The antibody covered a surface of the target where hydrophobic helical side chains lay beside loops bearing acidic residues and a phenylalanine. The target was a response regulatory domain-containing protein from Candidatus Campbellbacteria, and the binder was an Fv. Every structure and outcome here reflects a computed view of the interface, not a laboratory measurement.

Target sequence: MKKTILIIEDFAELLRLWKKLLSNEAFVLTAETLQQAEELFQRHKKEIDLIAVDGEVNGPVNNTVILIKKITEEFPSAKILAISGDDNNNKILINAGCGHSVTKPDTWKKIAELLA

Starting design: VH: EVQLQESGPSLVKPSQTLSLTCSVTGDLVSRNLWSWIRKFPGNKLEYMGYILFLDYTGYHPSLKSRISITRDTSKNQHYLQLSSVTTEDTATYYCANFSLKYWGEGTLVTVSA VL: DIVLTQSPATLSVTPGDSVSLSCRASQSVDTRLHWYQQKSHESPRLLIKYASYLESGIPSRFSGSGSGTDFTLSINSVETEDFGMYFCQQSKEANPTFGGGTKLEIK

A model of the two together, with the target as the first chain:
């Protein structure tokens, strides 16, 4: 059975590329805004096996921390992957509840690894 | 700190190919997404295109028949080629990261007979 | 393509004046609108991202507001170092576009 992932990223072409690269391995839900991310999470949280979240979505650095904490509180077993190009920002996202971190070029490989 | 530096000829003849190099320090070309932008006389900026990992590219529609953006991760460089240039391609050319936060110094390229 | 129209084209002010620069989009860009400063012989410098978020290292006299199609960059008490060109840029589309610029010059 294919696993379901939610990828939260404000750059639509990167989401499209990640969805294309991962389509044989997972059902890929994508959100370009924090509002879309919240809606998809609430609708699908019992189905989602992995959430990949950029530290910055249409706003300041680490503006996804509140969402990450909410996911961790509502769904403690969720696997959450932080996407950032900066080690210090990744540490902040890890402290918020992400169990893993990755840079953008390596994101799709890390997702595939975590689904295995 | 990420630093970008454009290099290439400052004068190109019409119908030739303009070729520019962006040298990156302070980051790896393999770890980021890269862009080219140009500024025409009269202060008009035009986004030309980008290159992602796995060499996926996206180009401005008006340029897509003439533009090529490539990279060489072993040299930590990315490149712009613009074929069949005319005097209307005279501009200052910048390389930048994808979010357009870090810009090179820019290089003026004049297309003239 | 999303067209960004900046006004005024030129704004002449005395240091100490407060000013507002306008950027209007031909269709909604939500909050994916960014502001740049470019001084003579320099590269563009990011000032404001996502309509209202001040970039690190930019003086607090700069601020941005707006969403959808109408956006404003404000400079409270212009300093001599602020003279130059200001551009808006949208990132809603895969290939972003820039406004035509506003030149801020000394009166």

Numbering runs sequentially along each chain. Binder residues are marked VH or VL, and unmarked residues belong to the target. Each trial began from the parent, the best design up to that point.

Trial 1 changed Y to R at position 56 of VH and Y to L at position 53 of VL. The former tyrosine had rested on L17, the latter on G59 and P60. The prediction was a regression from the parent. Both replacements kept those contacts, but VH R56 approached the like charge of K20, and VL K49 lost its salt bridge to E56. Either effect may have contributed.

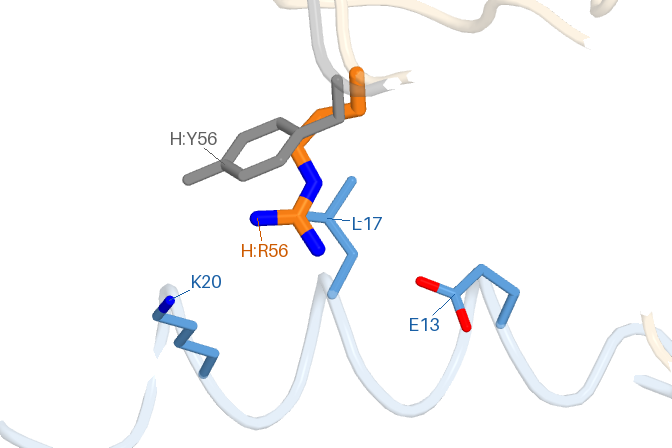
Y to R at VH position 56, with the old side chain gray, the new one orange, and target E13, L17 and K20 blue. Dashes in these pictures mark polar contacts in a single prediction; the discussion ignores those that don't recur across predictions.

Trial 2 changed Y to V at position 53 of VL, over G59 and P60. The mutant was predicted to bind about as well as the parent, which was retained. Valine touched only P60, suggesting that a large ring was dispensable here.

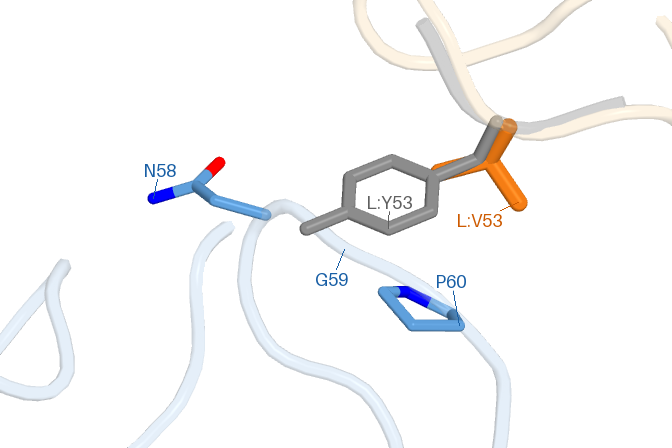
Y to V at VL position 53, with N58, G59 and P60.

Trial 3 changed N to H at position 32 of VH and S to K at position 52 of VL. The asparagine had grazed P105, while the serine had no steady partner. The pair seemed to help modelled binding, and this design became the parent. Neither new residue added a contact, but VH L33 and VH L52 settled onto L14, and VH F53 exchanged L14 for L21. The benefit may have been indirect and could not be assigned to either mutation.

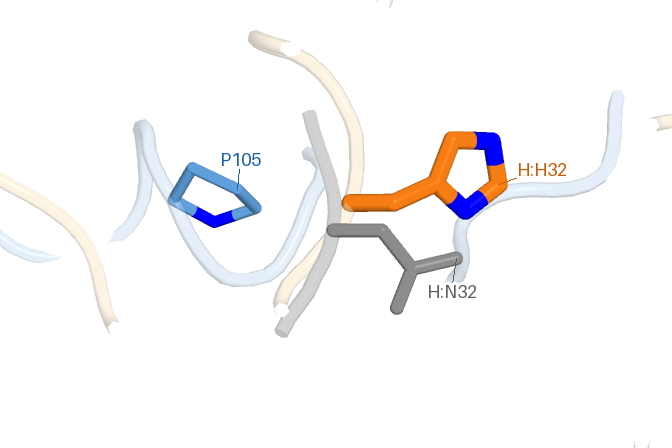
N to H at VH position 32, with P105.

Trial 4 changed Y to H at position 56 and F to H at position 98 of VH, which had contacted L17 and F11 respectively. The mutant was expected to bind much as the parent did and was not kept. Each histidine preserved the contact, so a smaller, more polar ring apparently sufficed.

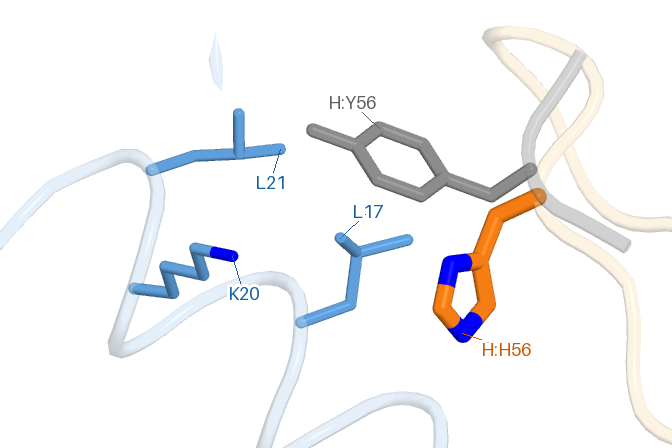
Y to H at VH position 56, with L17, K20 and L21.

Trial 5 made four VH mutations: L to Y at position 33, Y to V at position 50, L to V at position 54 and Y to D at position 56. In order, the old residues had contacted L14 and P105, brushed E13, covered L21 and W108, and rested on L17. The computed outcome was a loss of binding. VH Y33 met L14 and K104, VH V50 had no steady contact, and VH V54 moved to L17. VH D56 formed salt bridges with R16 and K20, which perhaps could not repay the disturbed packing.

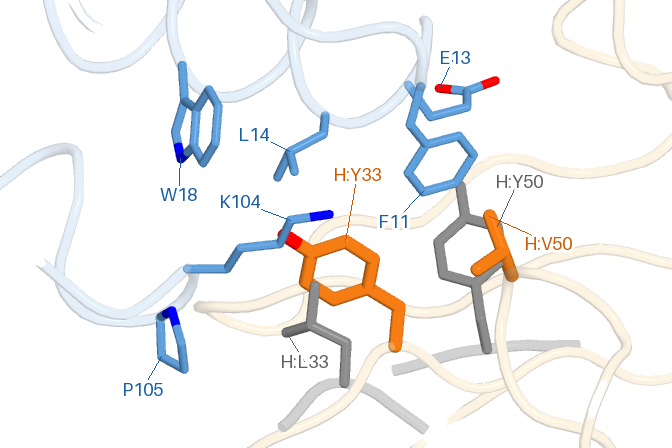
L to Y at VH position 33 and Y to V at VH position 50, with E13, L14, K104 and P105.

Trial 6 changed S to R at position 30 and L to D at position 52 of VH. The serine had skimmed P105, and the leucine had lain against L14 and L17. In the prediction, this was a step back from the parent. VH R30 only grazed P105 and D106, VH D52 hardly reached L17, and VH F53 left L17, W18 and L21. A carboxylate probably suited this leucine-rich patch poorly.

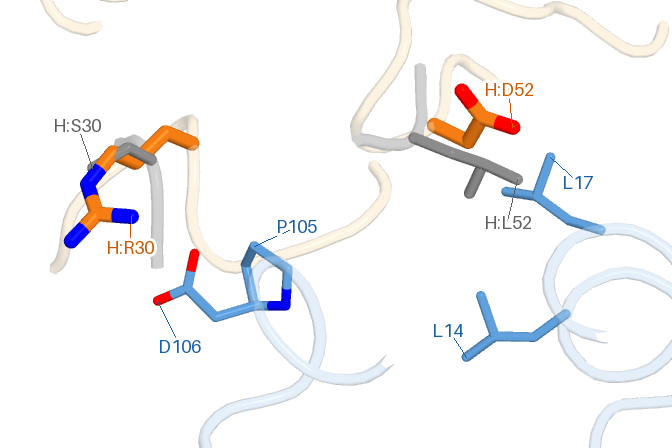
L to D at VH position 52 and S to R at VH position 30, with L14, L17, P105 and D106.

Trial 7 changed F to N at position 53 and Y to H at position 56 of VH. The phenylalanine had nestled among L17, W18, L21, P105 and W108, and the tyrosine against L17. This binder was predicted to hold the target less well than the parent. VH H56 kept L17, but VH N53 touched only P105, hydrogen bonding to its backbone. Lost hydrophobic contact was the likely cost.

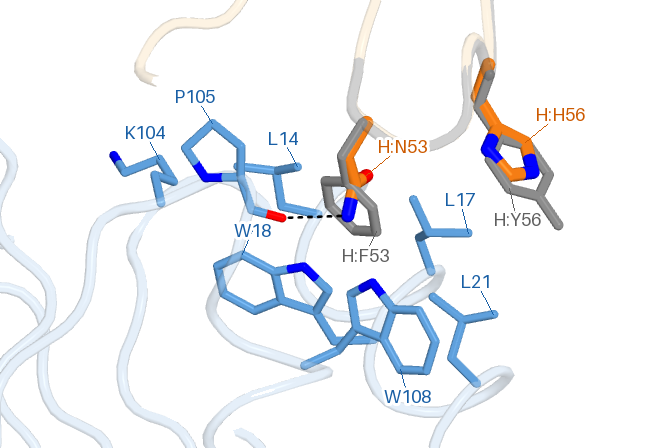
F to N at VH position 53 and Y to H at VH position 56, with L17, W18, P105 and W108.

Trial 8 changed F to K at position 53 and L to I at position 54 of VH, plus K to R at position 49 and Y to L at position 50 of VL. The VH pair had covered the patch around L21 and W108. VL K49 had paired with E56, while VL Y50 had hydrogen bonded to D10 and lain across N58 and G59. The set seemed to hurt predicted binding severely. No reliable pose emerged, so contacts could not explain the loss.

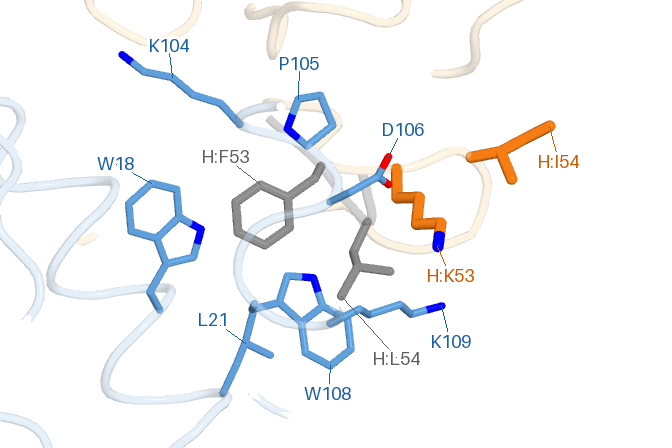
F to K at VH position 53 and L to I at VH position 54, with W18, L21, P105 and W108.

Trial 9 changed S to R at position 99 of VH and R to Y at position 32 of VL. The serine had touched F11, and the arginine had hydrogen bonded to the backbone of D10 and E32 and formed a salt bridge with E32. The mutant was expected to bind less avidly than the parent. VH R99 gained salt bridges to E9, D10 and D54 but sat near the positive K104, while VL Y32 merely leaned on N58. The new ion pairs apparently did not offset the repulsion and lost bonds.

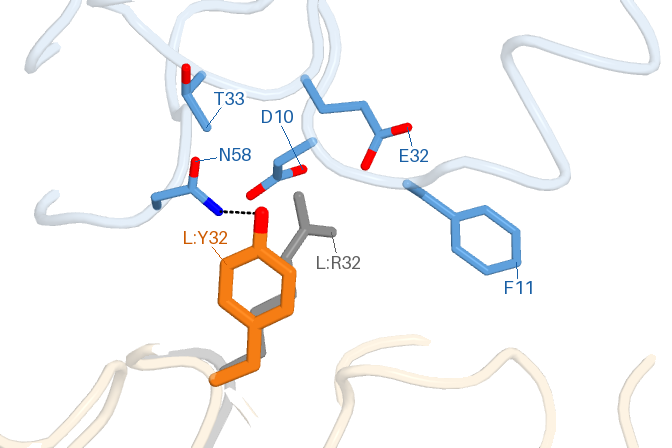
R to Y at VL position 32, with D10, E32 and N58.

Trial 10 changed only R to H at position 32 of VL, the partner of D10 and E32. The predicted outcome was weaker binding. Histidine just brushed N58, although VH R31 gained a hydrogen bond to the backbone of G85. Arginine's reach and charge probably mattered at these acidic loops.

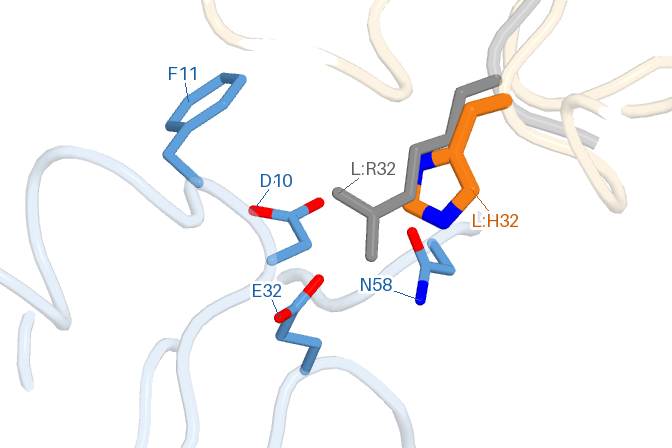
R to H at VL position 32, with D10, E32 and N58.

Trial 11 changed Y to K at position 50 of VL, where tyrosine had bonded to D10 and covered N58 and G59. The computed result was a large regression from the parent. The complex could not be placed with confidence, but a flexible lysine plausibly could not replace a flat ring and its hydroxyl, even near acidic residues.

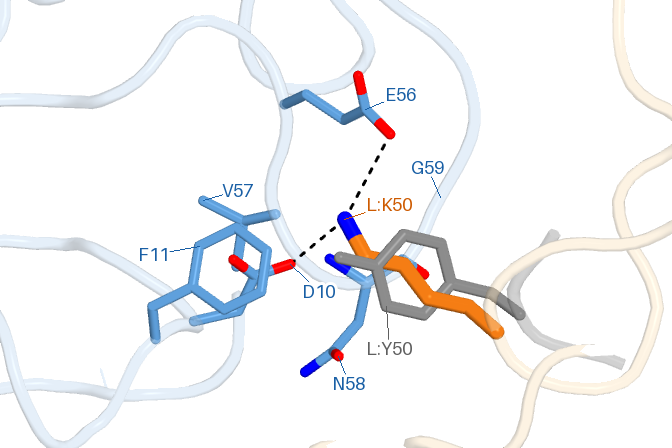
Y to K at VL position 50, with D10, N58 and G59.

Trial 12 changed F to I at position 53 and S to Q at position 99 of VH, plus K to T at position 49 and Y to S at position 53 of VL. The old residues had engaged, respectively, the patch around W18, the ring of F11, the charge of E56, and G59 with P60. The binder was predicted to stick less well than the parent. VH I53 lost W18, VH Q99 only grazed K104, and VL S53 kept just P60. The salt bridges to E56 and, from VL R32, to E32 also vanished, so several losses may have added up.

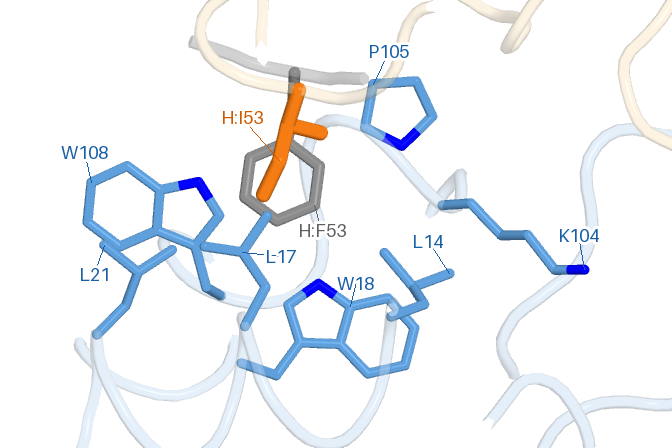
F to I at VH position 53, with L17, W18, L21 and W108.

Trial 13 changed L to A at position 33 and F to L at position 53 of VH. The leucine had touched L14 and P105, and the phenylalanine the adjoining hydrophobic patch. The pair appeared to damage modelled binding greatly. No dependable pose was available, though shrinking both side chains may have removed too much packing.

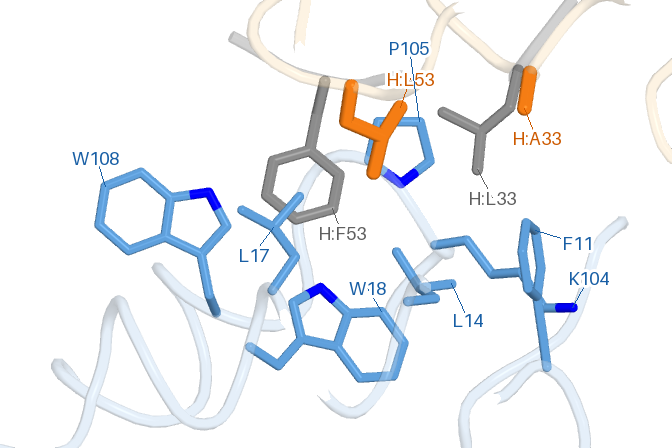
F to L at VH position 53 and L to A at VH position 33, with L14, W18, P105 and W108.

Trial 14 changed F to M at position 98 of VH, against F11, and Y to K at position 50 of VL, against D10, N58 and G59. The mutant was expected to bind far less avidly than the parent. Its pose was uncertain, and since the lysine alone had done similar harm, the methionine could not be judged.

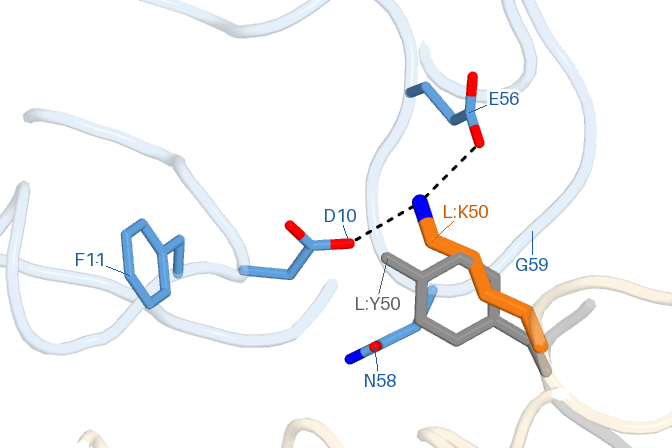
Y to K at VL position 50, with D10, F11, N58 and G59.

Trial 15 changed L to M at position 33 of VH, which had contacted L14 and P105. The predicted outcome was a large gain in binding, and the mutant became the parent. Methionine spanned F11 and L14, VH Y50 and VH L52 met E13, and VH F53 gained L14 while leaving L17 and W18. The longer, unbranched side chain probably fitted better between loop and helix.

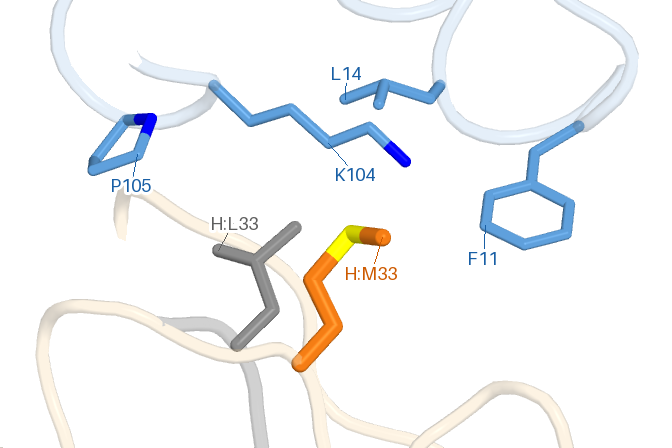
L to M at VH position 33, with F11, L14 and P105.

Trial 16 changed F to N at position 53 of VH, whose ring now lay against L14, K104 and P105. The prediction was a steep regression from the parent. Asparagine touched P105 and bonded to its backbone, but VH M33 lost F11, and VH L52 and VH F98 lost E13. The hydrogen bond apparently could not replace that packing.

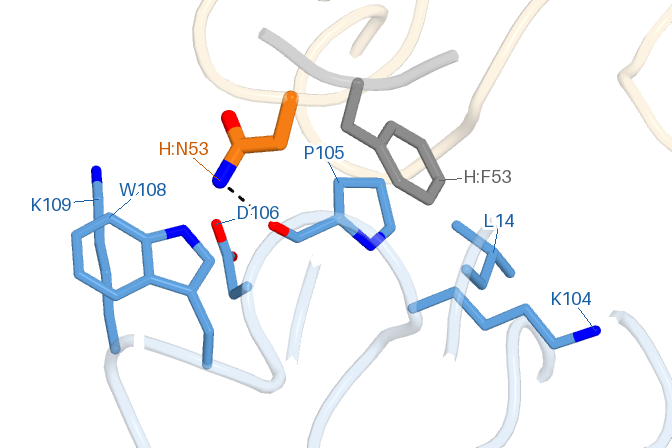
F to N at VH position 53, with L14, K104 and P105.

Trial 17 changed F to N at position 53, L to P at position 54 and Y to H at position 56 of VH, plus K to Y at position 49 of VL. The phenylalanine had contacted L14, K104 and P105, the leucine L21 and W108, the tyrosine L17, and the lysine E56. This binder was predicted to hold the target better than the parent and replaced it. VH N53 bonded to the P105 backbone, VH P54 had no steady contact, VH H56 kept L17, and VL Y49 lay on P60. The pose shifted, giving VH R31 a salt bridge to D87 and contact with T103, and bringing VH H32 onto G85. That shift may explain why asparagine was now tolerated, though no single mutation could be credited.

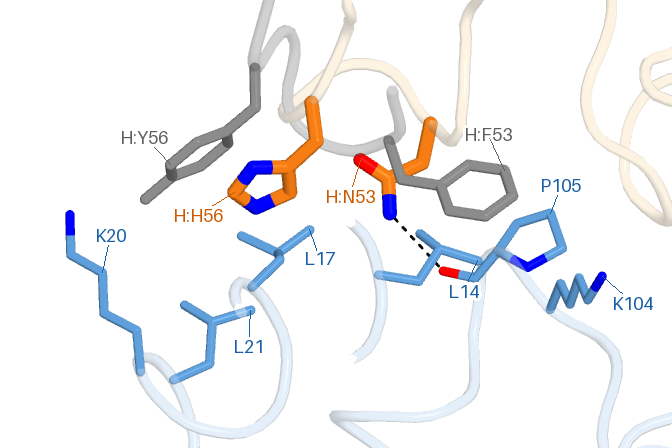
F to N at VH position 53 and Y to H at VH position 56, with L14, L17, K104 and P105.

This design was the best overall and was predicted to bind far better than the starting one. It carried the mutations of trials 3, 15 and 17.

Final design: VH: EVQLQESGPSLVKPSQTLSLTCSVTGDLVSRHMWSWIRKFPGNKLEYMGYILNPDHTGYHPSLKSRISITRDTSKNQHYLQLSSVTTEDTATYYCANFSLKYWGEGTLVTVSA VL: DIVLTQSPATLSVTPGDSVSLSCRASQSVDTRLHWYQQKSHESPRLLIYYAKYLESGIPSRFSGSGSGTDFTLSINSVETEDFGMYFCQQSKEANPTFGGGTKLEIK

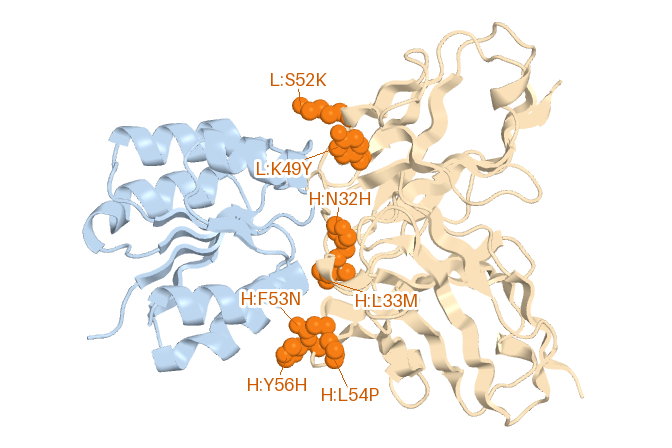
The final complex, with the target pale blue, the binder pale orange and side chains that differ from the start as orange spheres.

The predictions favored a binder that combined polar bonds to the acidic loops with hydrophobic packing around F11 and L14. The loops were best served by the long, positive VL R32 at D10 and E32, and by the ring and hydroxyl of VL Y50 at D10, N58 and G59. The hydrophobic patch favored the flexible VH M33, supported by a nonpolar VH L52. VH positions 56 and 98 accepted histidine, and VL position 53 accepted valine. VH position 53 favored phenylalanine, except in the combination that shifted the pose and brought VH R31 to D87.

The predictions argued against replacing VL R32 or VL Y50, and against making VH F53 small and polar on its own. Less certainly, because those mutations came in groups, they disfavored a very small residue at VH position 33 and new charges at VH positions 52, 53, 56 and 99, even where salt bridges formed.